The target was a malate dehydrogenase sequence from an unclassified Sulfurimonas, possibly a single domain of the protein. The site considered here lay mostly on beta strands, with one residue from a loop and one from a helix.

Target sequence: MAAKKPIIDFSNKSISYKEKNCVHQVLRLHPQQMTVDINILENGVKKGILKLPFAHLPKEIKKLVKPN

The binder was a nanobody (VHH) of 123 residues, with this starting sequence: QVQLVESGGGLVQAGGSLRLSCAASGRTISTYAMAWFRQAPGKEREFVAAVSWIGLTDYADSVKGRFTISRDNAKNTVFLQMNSLKPEDTAVYYCAADRKDAYSDYEGLYDYWGQGTQVTVSS

Predicted structure:
């Protein structure tokens, strides 16, 4: 079995974007699945967590989140 | 767009099982994330389970190990298998779909909703 890839924490990098009147704050990348966890804020209030394939992030956000 | 219709609800004794179905029409759901939410009287609607278009799943802690979400894209249908039911599971269960391949425990991100099906678990 291949070794697990470590989760990369972006919560302190202030990476966010707006969609559907909500702020989408990137929290972490899961390189094993290539998904990201995103904190959803509506009017400054945390509403939930969105789980999204990395490939579906906005292009400019993908550049900031790429594993290197 | 997408219409969602839930079925399979009913009255069941504690410890029993039910299988809910969510039939979709209008468009194929093969590239949609699908979710189940539930709402008990006097409570806010709460997340139950979600499945991404590629089969990743997530569950509320209160149902983990007892409920299983699955999808059958050929039948354009999502299922919720509910085992070891408790009176606390009594609620109207709603099917929801997100036209993006993201999935979430936040109900506000889902664009499409069914009418709900009642599940009543007696002690």
């Amino acid at each position: 079995m291949a070794a697990k890839k470590p989760i990369i924490d972006f919560s302190n990098k202030s990476i966010s974007y707006k969609e559907k009147n909500c702020v989408h704050q990137v929290l972490r990348l899961h390189p094993q699945q290539m998904t990201v966890d995103i904190n959803i804020l509506e009017n400054g209030v945390k509403k939930g967590i969105l789980k999204l394939p990395f490939a579906h992030l906005p292009k400019e956000i993908k550049k900031l989140v790429k594993p290197n | 767009q997408v219409q969602l219709v839930e079925s399979g609800g009913g009255l069941v004794q504690a410890g029993g099982s039910l299988r809910l179905s969510c039939a979709a029409s209008g468009r194929t759901i093969s590239t949609y994330a699908m979710a189940w939410f539930r709402q008990a009287p006097g409570k806010e609607r709460e997340f139950v389970a979600a499945v991404s278009w590629i089969g990743l799943t997530d569950y509320a802690d209160s149902v983990k190990g007892r409920f299983t979400i699955s999808r059958d894209n050929a039948k354009n249908t999502v299922f919720l298998q509910m085992n070891s039911l408790k009176p606390e599971d009594t609620a109207v269960y709603y099917c929801a779909a997100d036209r993006k391949d993201a999935y979430s425990d936040y109900e506000g991100l889902y664009d499409y909703w069914g009418q709900g099906t009642q599940v009543t678990v007696s002690s």

Residues are numbered sequentially along each chain, not by an antibody scheme. On the target, the strands contributed Glu19, Cys22, His24, Ile40, Glu42 and the stretch from Lys47 to Pro53, while Lys20 lay in a loop and His56 in a helix. All structures and binding effects described here were computed, not measured. In each round, a script made substitutions in the best design so far, beginning with a nanobody that could not be placed confidently on the target.

## Round 1: position 100

Changing Lys100 to Gln, in the binder's third complementarity-determining region (CDR3), left predicted binding essentially as it was. The substitution removed a positive charge but kept a long polar side chain. Neither version had a reliable pose from which to read contacts, and the starting design was retained.

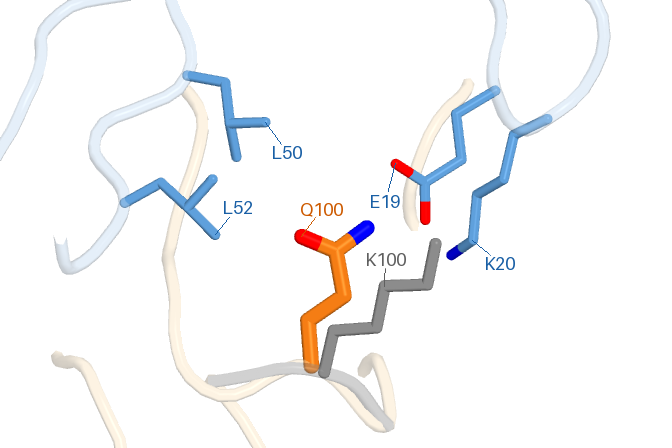
Lys100 to Gln, with the old side chain in gray, the new one in orange, and target Glu19, Lys20, Leu50 and Leu52 in blue. Throughout, dashed lines are the polar contacts of just the one model drawn; the discussion ignores those that don't recur across predictions.

## Round 2: positions 103 and 106

For Tyr103 to Leu with Tyr106 to Lys, the predicted consequence for complex formation was a loss. Two CDR3 aromatic rings gave way to an aliphatic and a positively charged side chain. Placement remained uncertain, so contacts could not explain the decline, and the pair was dropped.

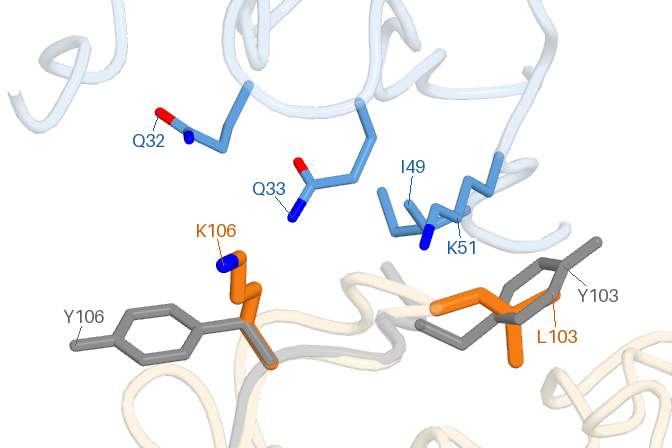
Tyr103 to Leu and Tyr106 to Lys, with the old binder laid onto the new pose beside target Gln32, Gln33, Ile49 and Lys51.

## Round 3: position 101

With Asp101 to Gly, the modelled interface was likely worse than that of the best design so far. Glycine removed a negative charge from CDR3 and would allow more backbone freedom, but without a dependable pose neither effect could be tied to the result. Asp101 stayed.

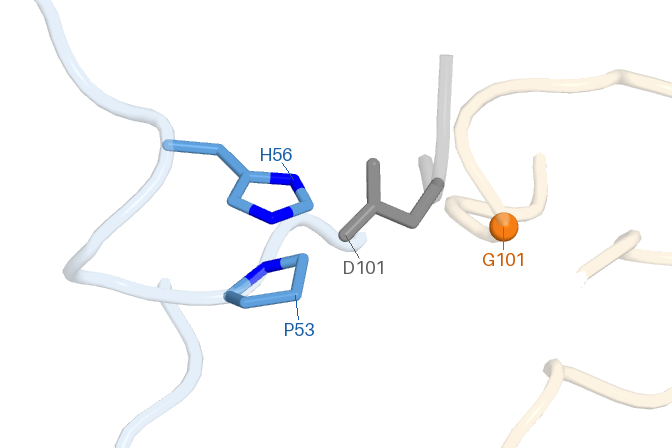
Asp101 to Gly, shown with target Pro53 and His56.

## Round 4: positions 102 and 103

What Ala102 to Gly and Tyr103 to Leu did together was greatly boost predicted binding. The nanobody now took up a confident pose, in which the backbone of Leu103 hydrogen-bonded to the backbone of target Lys51, and Gly102 lightly brushed target Leu50, Lys51 and Leu52.

Smaller residues may have let CDR3 come close enough to pair with the target strand. Neither substitution was tested alone, although round 2 had shown that Leu103 did not guarantee a gain. Both were carried forward.

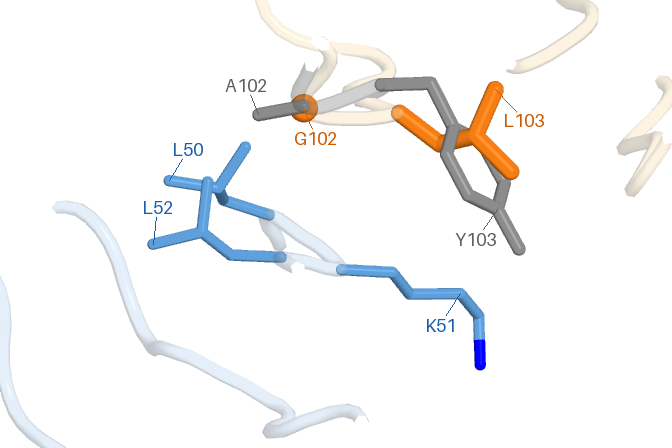
Ala102 to Gly and Tyr103 to Leu beside target Leu50, Lys51 and Leu52.

## Round 5: positions 102 and 111

Gly102 to Val with Asp111 to Ala brought a large loss in predicted complex formation. The binder could no longer be placed reliably. Branched valine may not have fitted where glycine lay against the strand, and alanine could not replace the salt bridge from Asp111 to target Lys20. Either could have been responsible, and neither was kept.

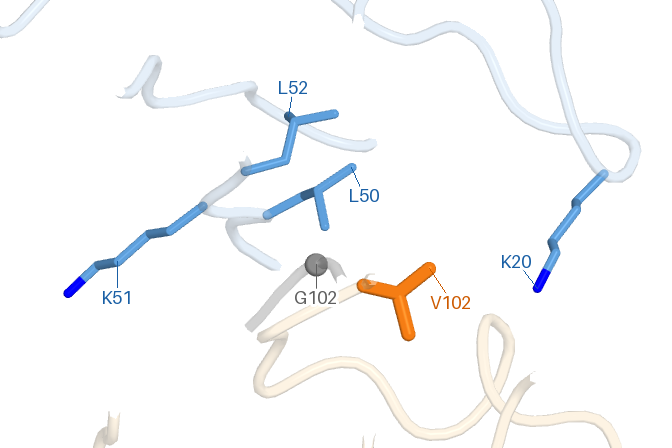
Gly102 to Val, shown with target Lys20, Leu50, Lys51 and Leu52.

## Round 6: position 105

The interface computed for Asp105 to Leu was far worse than that of the best design so far. The aspartate, in CDR3, had hydrogen-bonded to the backbone of target Ile49. A leucine side chain cannot make that bond, and the pose became uncertain. This single substitution suggested that the polar contact helped anchor the loop, and Asp105 was retained.

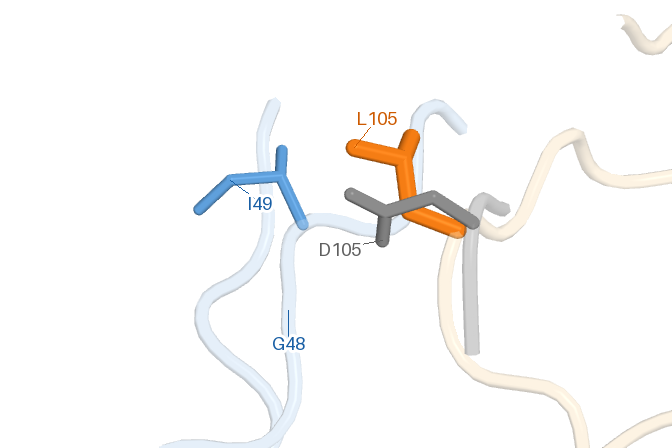
Asp105 to Leu beside target Gly48 and Ile49.

## Round 7: positions 101 and 111

The joint effect of Asp101 to Ser and Asp111 to Gly was to reduce predicted binding. Asp101 had rested against target His56, and serine formed a hydrogen bond to it. Gly111, however, had no lasting contact in place of the salt bridge to target Lys20. The lost charge pair probably outweighed the new bond, and the variant was discarded.

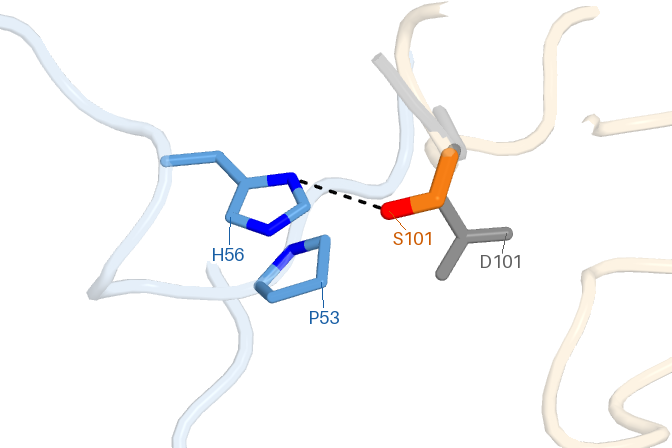
Asp101 to Ser, shown with target Pro53 and His56.

## Round 8: position 109

Leu109 to Glu made no clear difference to predicted complex formation. This CDR3 position kept its backbone hydrogen bond to target Lys20 and its packing against target Ile40. It gave up contact with target Leu50, while the glutamate lay against target His24 and hydrogen-bonded to it. The polar gain seemed to balance the hydrophobic loss, and Leu109 remained in place.

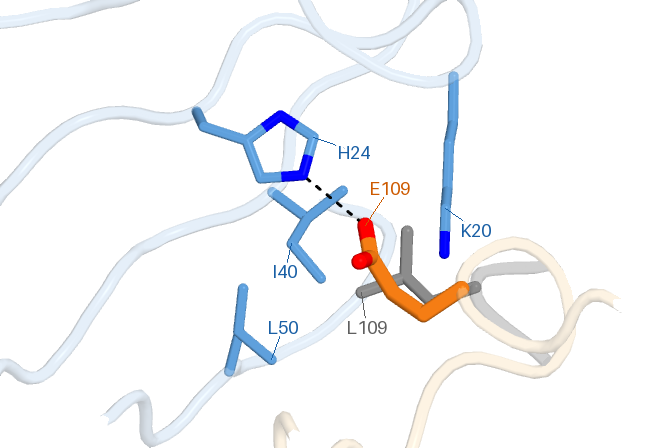
Leu109 to Glu among target Lys20, His24, Ile40 and Leu50.

## Round 9: position 54

With Ile54 to Pro, in CDR2, the modelled interface was likely better than that of the best design so far. Neither residue touched the target consistently, so contacts did not explain the gain. Proline restricts the backbone and may have acted indirectly through loop shape. The substitution was carried forward.

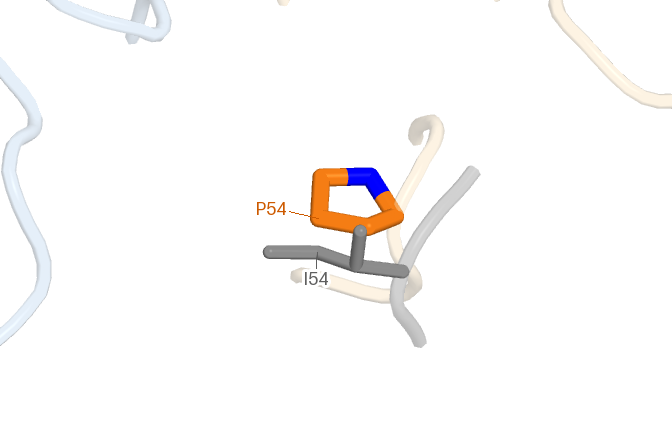
Ile54 to Pro, with no target residue near enough to be drawn.

## Round 10: positions 98 and 103

What Asp98 to Glu and Leu103 to Tyr did was sharply reduce predicted binding. The pose shifted, and Glu98 failed to maintain the aspartate's salt bridge to target Lys20 despite carrying the same charge. Tyr103 still leaned on target Lys51, as leucine had, but the bond between their backbones was gone. Either larger side chain might have displaced CDR3, and both were rejected.

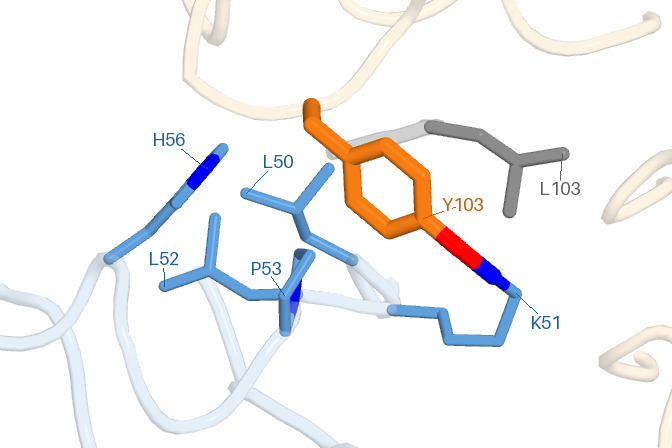
Leu103 to Tyr, shown with target Leu50, Lys51, Leu52, Pro53 and His56.

## Round 11: positions 53, 98 and 109

For Trp53 to Ser, Asp98 to Tyr and Leu109 to Glu, the predicted consequence for complex formation was a large gain. In CDR2, binder Trp53 had only grazed target Pro53, and serine made no persistent contact. Position 98 exchanged its salt bridge to target Lys20 for packing against target Leu50 and Leu52. Glu109 again traded target Leu50 for His24, although it sat near the like charge of target Glu19.

Elsewhere, binder Lys100 settled against target His56, Leu103 lost its packing against target Lys51, and Tyr106 lost a hydrogen bond to target Glu42. Covering two leucines with an aromatic ring was a plausible source of the gain, particularly as Glu109 alone had been neutral, but Tyr98 was not introduced in isolation. All three substitutions were carried forward.

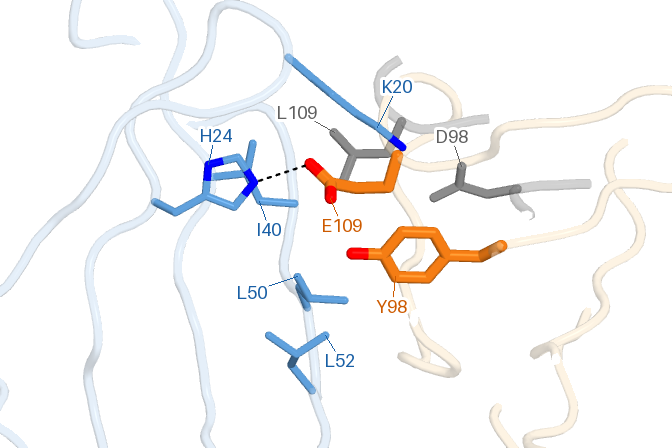
Asp98 to Tyr and Leu109 to Glu among target Lys20, His24, Ile40, Leu50 and Leu52.

## Round 12: positions 103, 104 and 109

The interface predicted for Leu103 to Glu, Ser104 to Leu and Glu109 to Asp was far worse than that of the best design so far. No reliable pose remained. Ser104 had hydrogen-bonded to the backbone of target Ile49 and packed against target Leu50, and leucine lacked the hydroxyl for that bond. The shorter Asp109 may also have fallen short of target His24, while Glu103 added charge where the backbones had paired. These effects could not be separated, and the variant was dropped.

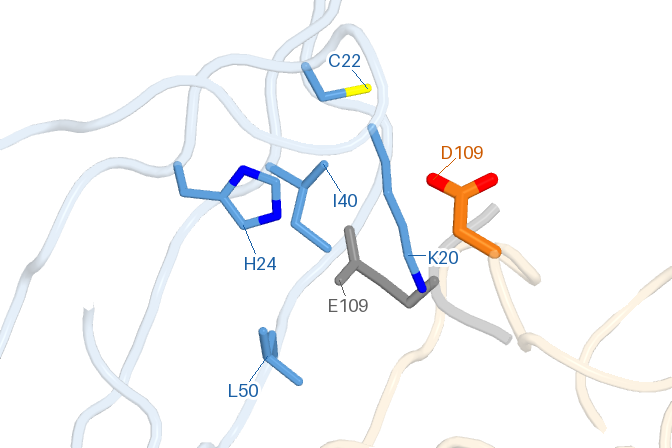
Glu109 to Asp, with the variant laid onto the earlier design's pose beside target Lys20, Cys22, His24, Ile40 and Leu50.

## Round 13: positions 101 and 108

Together, Asp101 to Tyr and Gly108 to Met greatly reduced predicted binding. Tyr101 packed against target Pro53 and His56, where aspartate had only skimmed Pro53, and Met108 had as little contact with target Lys20 as glycine had. Binder Tyr106 regained its bond to target Glu42, and target Leu52 now met Lys100 instead of Tyr98.

The added bulk may have rearranged CDR3 at the expense of Tyr98, though the contacts did not clearly account for so large a loss. Neither substitution was kept.

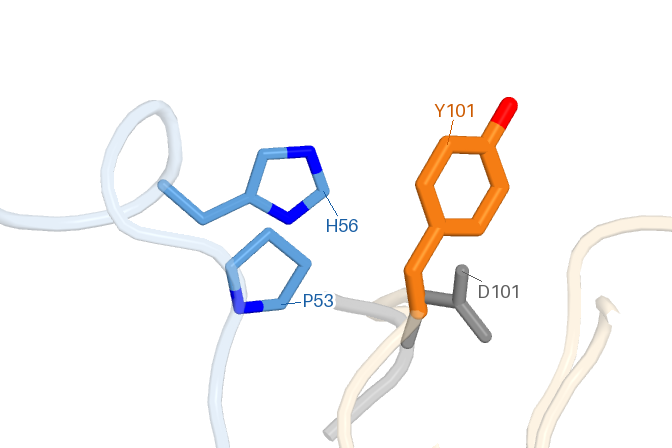
Asp101 to Tyr beside target Pro53 and His56.

## Round 14: position 109

Glu109 to Phe caused a large loss in predicted complex formation. Phenylalanine kept the backbone bond to target Lys20 but lay against target Leu50 instead of His24 and Ile40. Binder Tyr98 moved off both target leucines and onto Lys20, Asp101 replaced Lys100 against target His56, and Gly108 gained a backbone bond to target Lys20.

Since leucine and glutamate had performed alike here, hydrophobicity alone was an unlikely cause. More probably, the ring competed with Tyr98 for the same surface. Glu109 was retained.

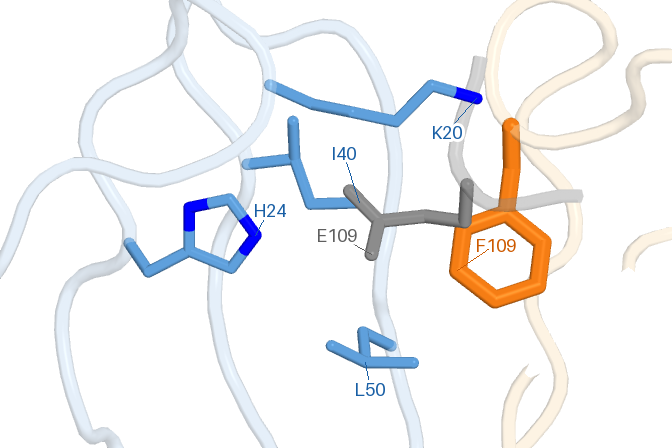
Glu109 to Phe among target Lys20, His24, Ile40 and Leu50.

## Round 15: positions 105, 106 and 109

With Asp105 to Phe, Tyr106 to Val and Glu109 to Gln, the modelled interface was far worse than that of the best design so far. Phe105 made only glancing contact with target Ile49 in place of a hydrogen bond. Val106 preserved packing against target Ile40 and Lys47 and added Gly48. Gln109 kept its hydrogen bonds but no longer packed against target His24 or Ile40. The missing bond at position 105 echoed round 6, though all three changes may have contributed, and none was kept.

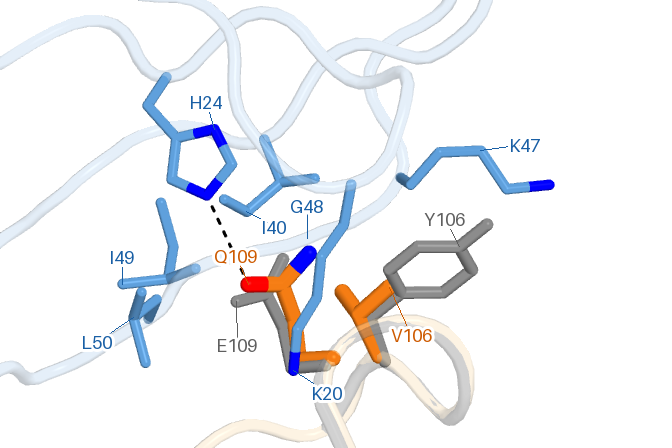
Tyr106 to Val and Glu109 to Gln, shown with target Lys20, His24, Ile40 and Lys47 through Leu50.

## Round 16: positions 98 and 111

What Tyr98 to Met and Asp111 to Tyr did was greatly weaken predicted binding. Methionine reached target Leu50 but not Leu52, and Tyr111 made no stable contact where aspartate had paired with target Lys20. Binder Lys100 also left target His56, and Glu109 lost its backbone bond to target Lys20 and its packing against target His24. The disturbance appeared to spread through CDR3, and the pair was rejected.

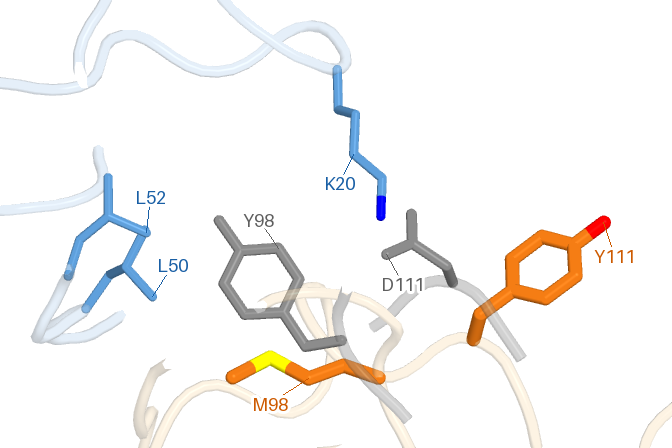
Tyr98 to Met and Asp111 to Tyr beside target Lys20, Leu50 and Leu52.

## Round 17: positions 104, 106 and 109

For Ser104 to Leu, Tyr106 to His and Glu109 to Leu, the expected consequence for complex formation was a large loss. Leu104 still touched target Leu50 but lacked the bond to target Ile49, while His106 kept the tyrosine's packing partners. Leu109 held its backbone bond and packed against target Lys20, Cys22, His24 and Ile40, without hydrogen-bonding to His24. Binder Tyr98 lost target Leu52, and Lys100 exchanged packing against target His56 for a backbone bond to it.

Leu109 had been tolerated in an earlier design, which made the loss of the serine hydroxyl a plausible but unproven cause. The variant was discarded.

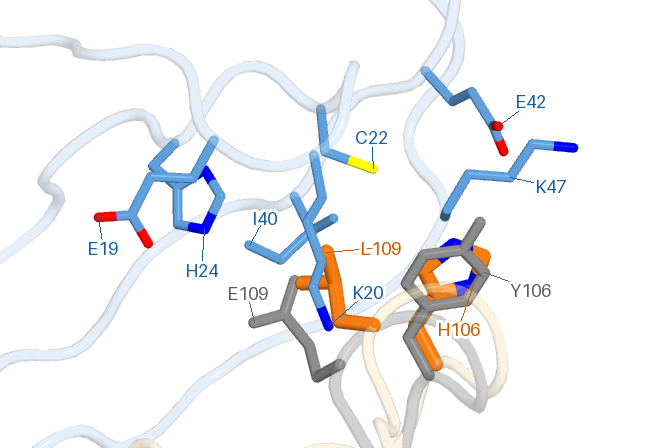
Tyr106 to His and Glu109 to Leu among target Glu19, Lys20, Cys22, His24, Ile40, Glu42 and Lys47.

## Round 18: position 103

The interface computed for Leu103 to Ile was likely about equal to that of the best design so far. Isoleucine preserved the backbone pairing with target Lys51 and added packing against it, without evident benefit. Either aliphatic side chain seemed compatible with this main-chain contact, and Leu103 stayed.

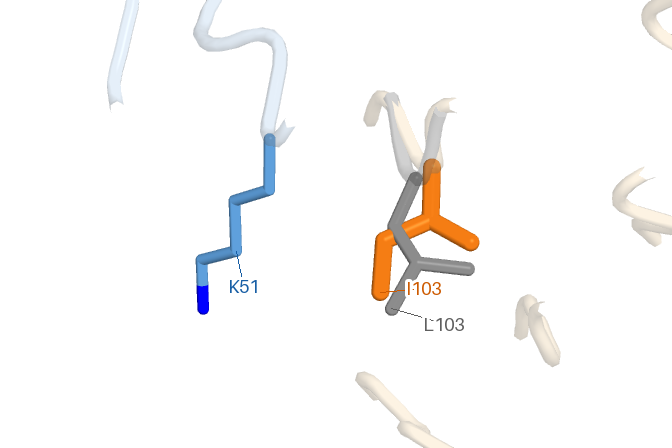
Leu103 to Ile beside target Lys51.

## The resulting design

The best design overall came from round 11. It had a confidently modelled interface and far better predicted binding than the start, from which it differed by Trp53 to Ser, Ile54 to Pro, Asp98 to Tyr, Ala102 to Gly, Tyr103 to Leu and Leu109 to Glu.

Final sequence: QVQLVESGGGLVQAGGSLRLSCAASGRTISTYAMAWFRQAPGKEREFVAAVSSPGLTDYADSVKGRFTISRDNAKNTVFLQMNSLKPEDTAVYYCAAYRKDGLSDYEGEYDYWGQGTQVTVSS

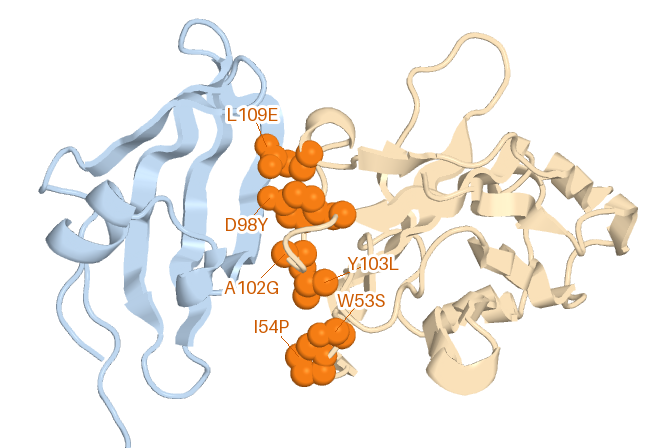
The whole final complex, with the target in pale blue, the binder in pale orange, and side chains that differ from the start as orange spheres.

## What the predictions favored

CDR3 carried the interface, and the predictions favored a loop that hydrogen-bonded to the target's strand backbone. This meant glycine at 102, leucine or isoleucine at 103 opposite target Lys51, and the short polar Ser104 and Asp105 bonded to target Ile49. Asp105 had the most direct support, from a single substitution.

Around that anchor, the favored design placed aromatic Tyr98 over target Leu50 and Leu52, and Tyr106 against target Ile40 and Lys47. Its charges complemented the site, with Asp111 paired to target Lys20, and Lys100 paired to target Glu19 while resting on His56. Position 109 accepted glutamate or, in an earlier design, leucine. Proline at 54 helped without steady contact.

The predictions disfavored leucine at 105 and phenylalanine at 109. On the weaker evidence of combined substitutions, they also argued against removing the charge at 111, replacing Ser104 with leucine, or adding bulk at 101, 102, 103 and 108. Extra hydrophobic contact was not favored when it came with the loss of the bonds to the strand or of Tyr98's cover over the target's leucine pair.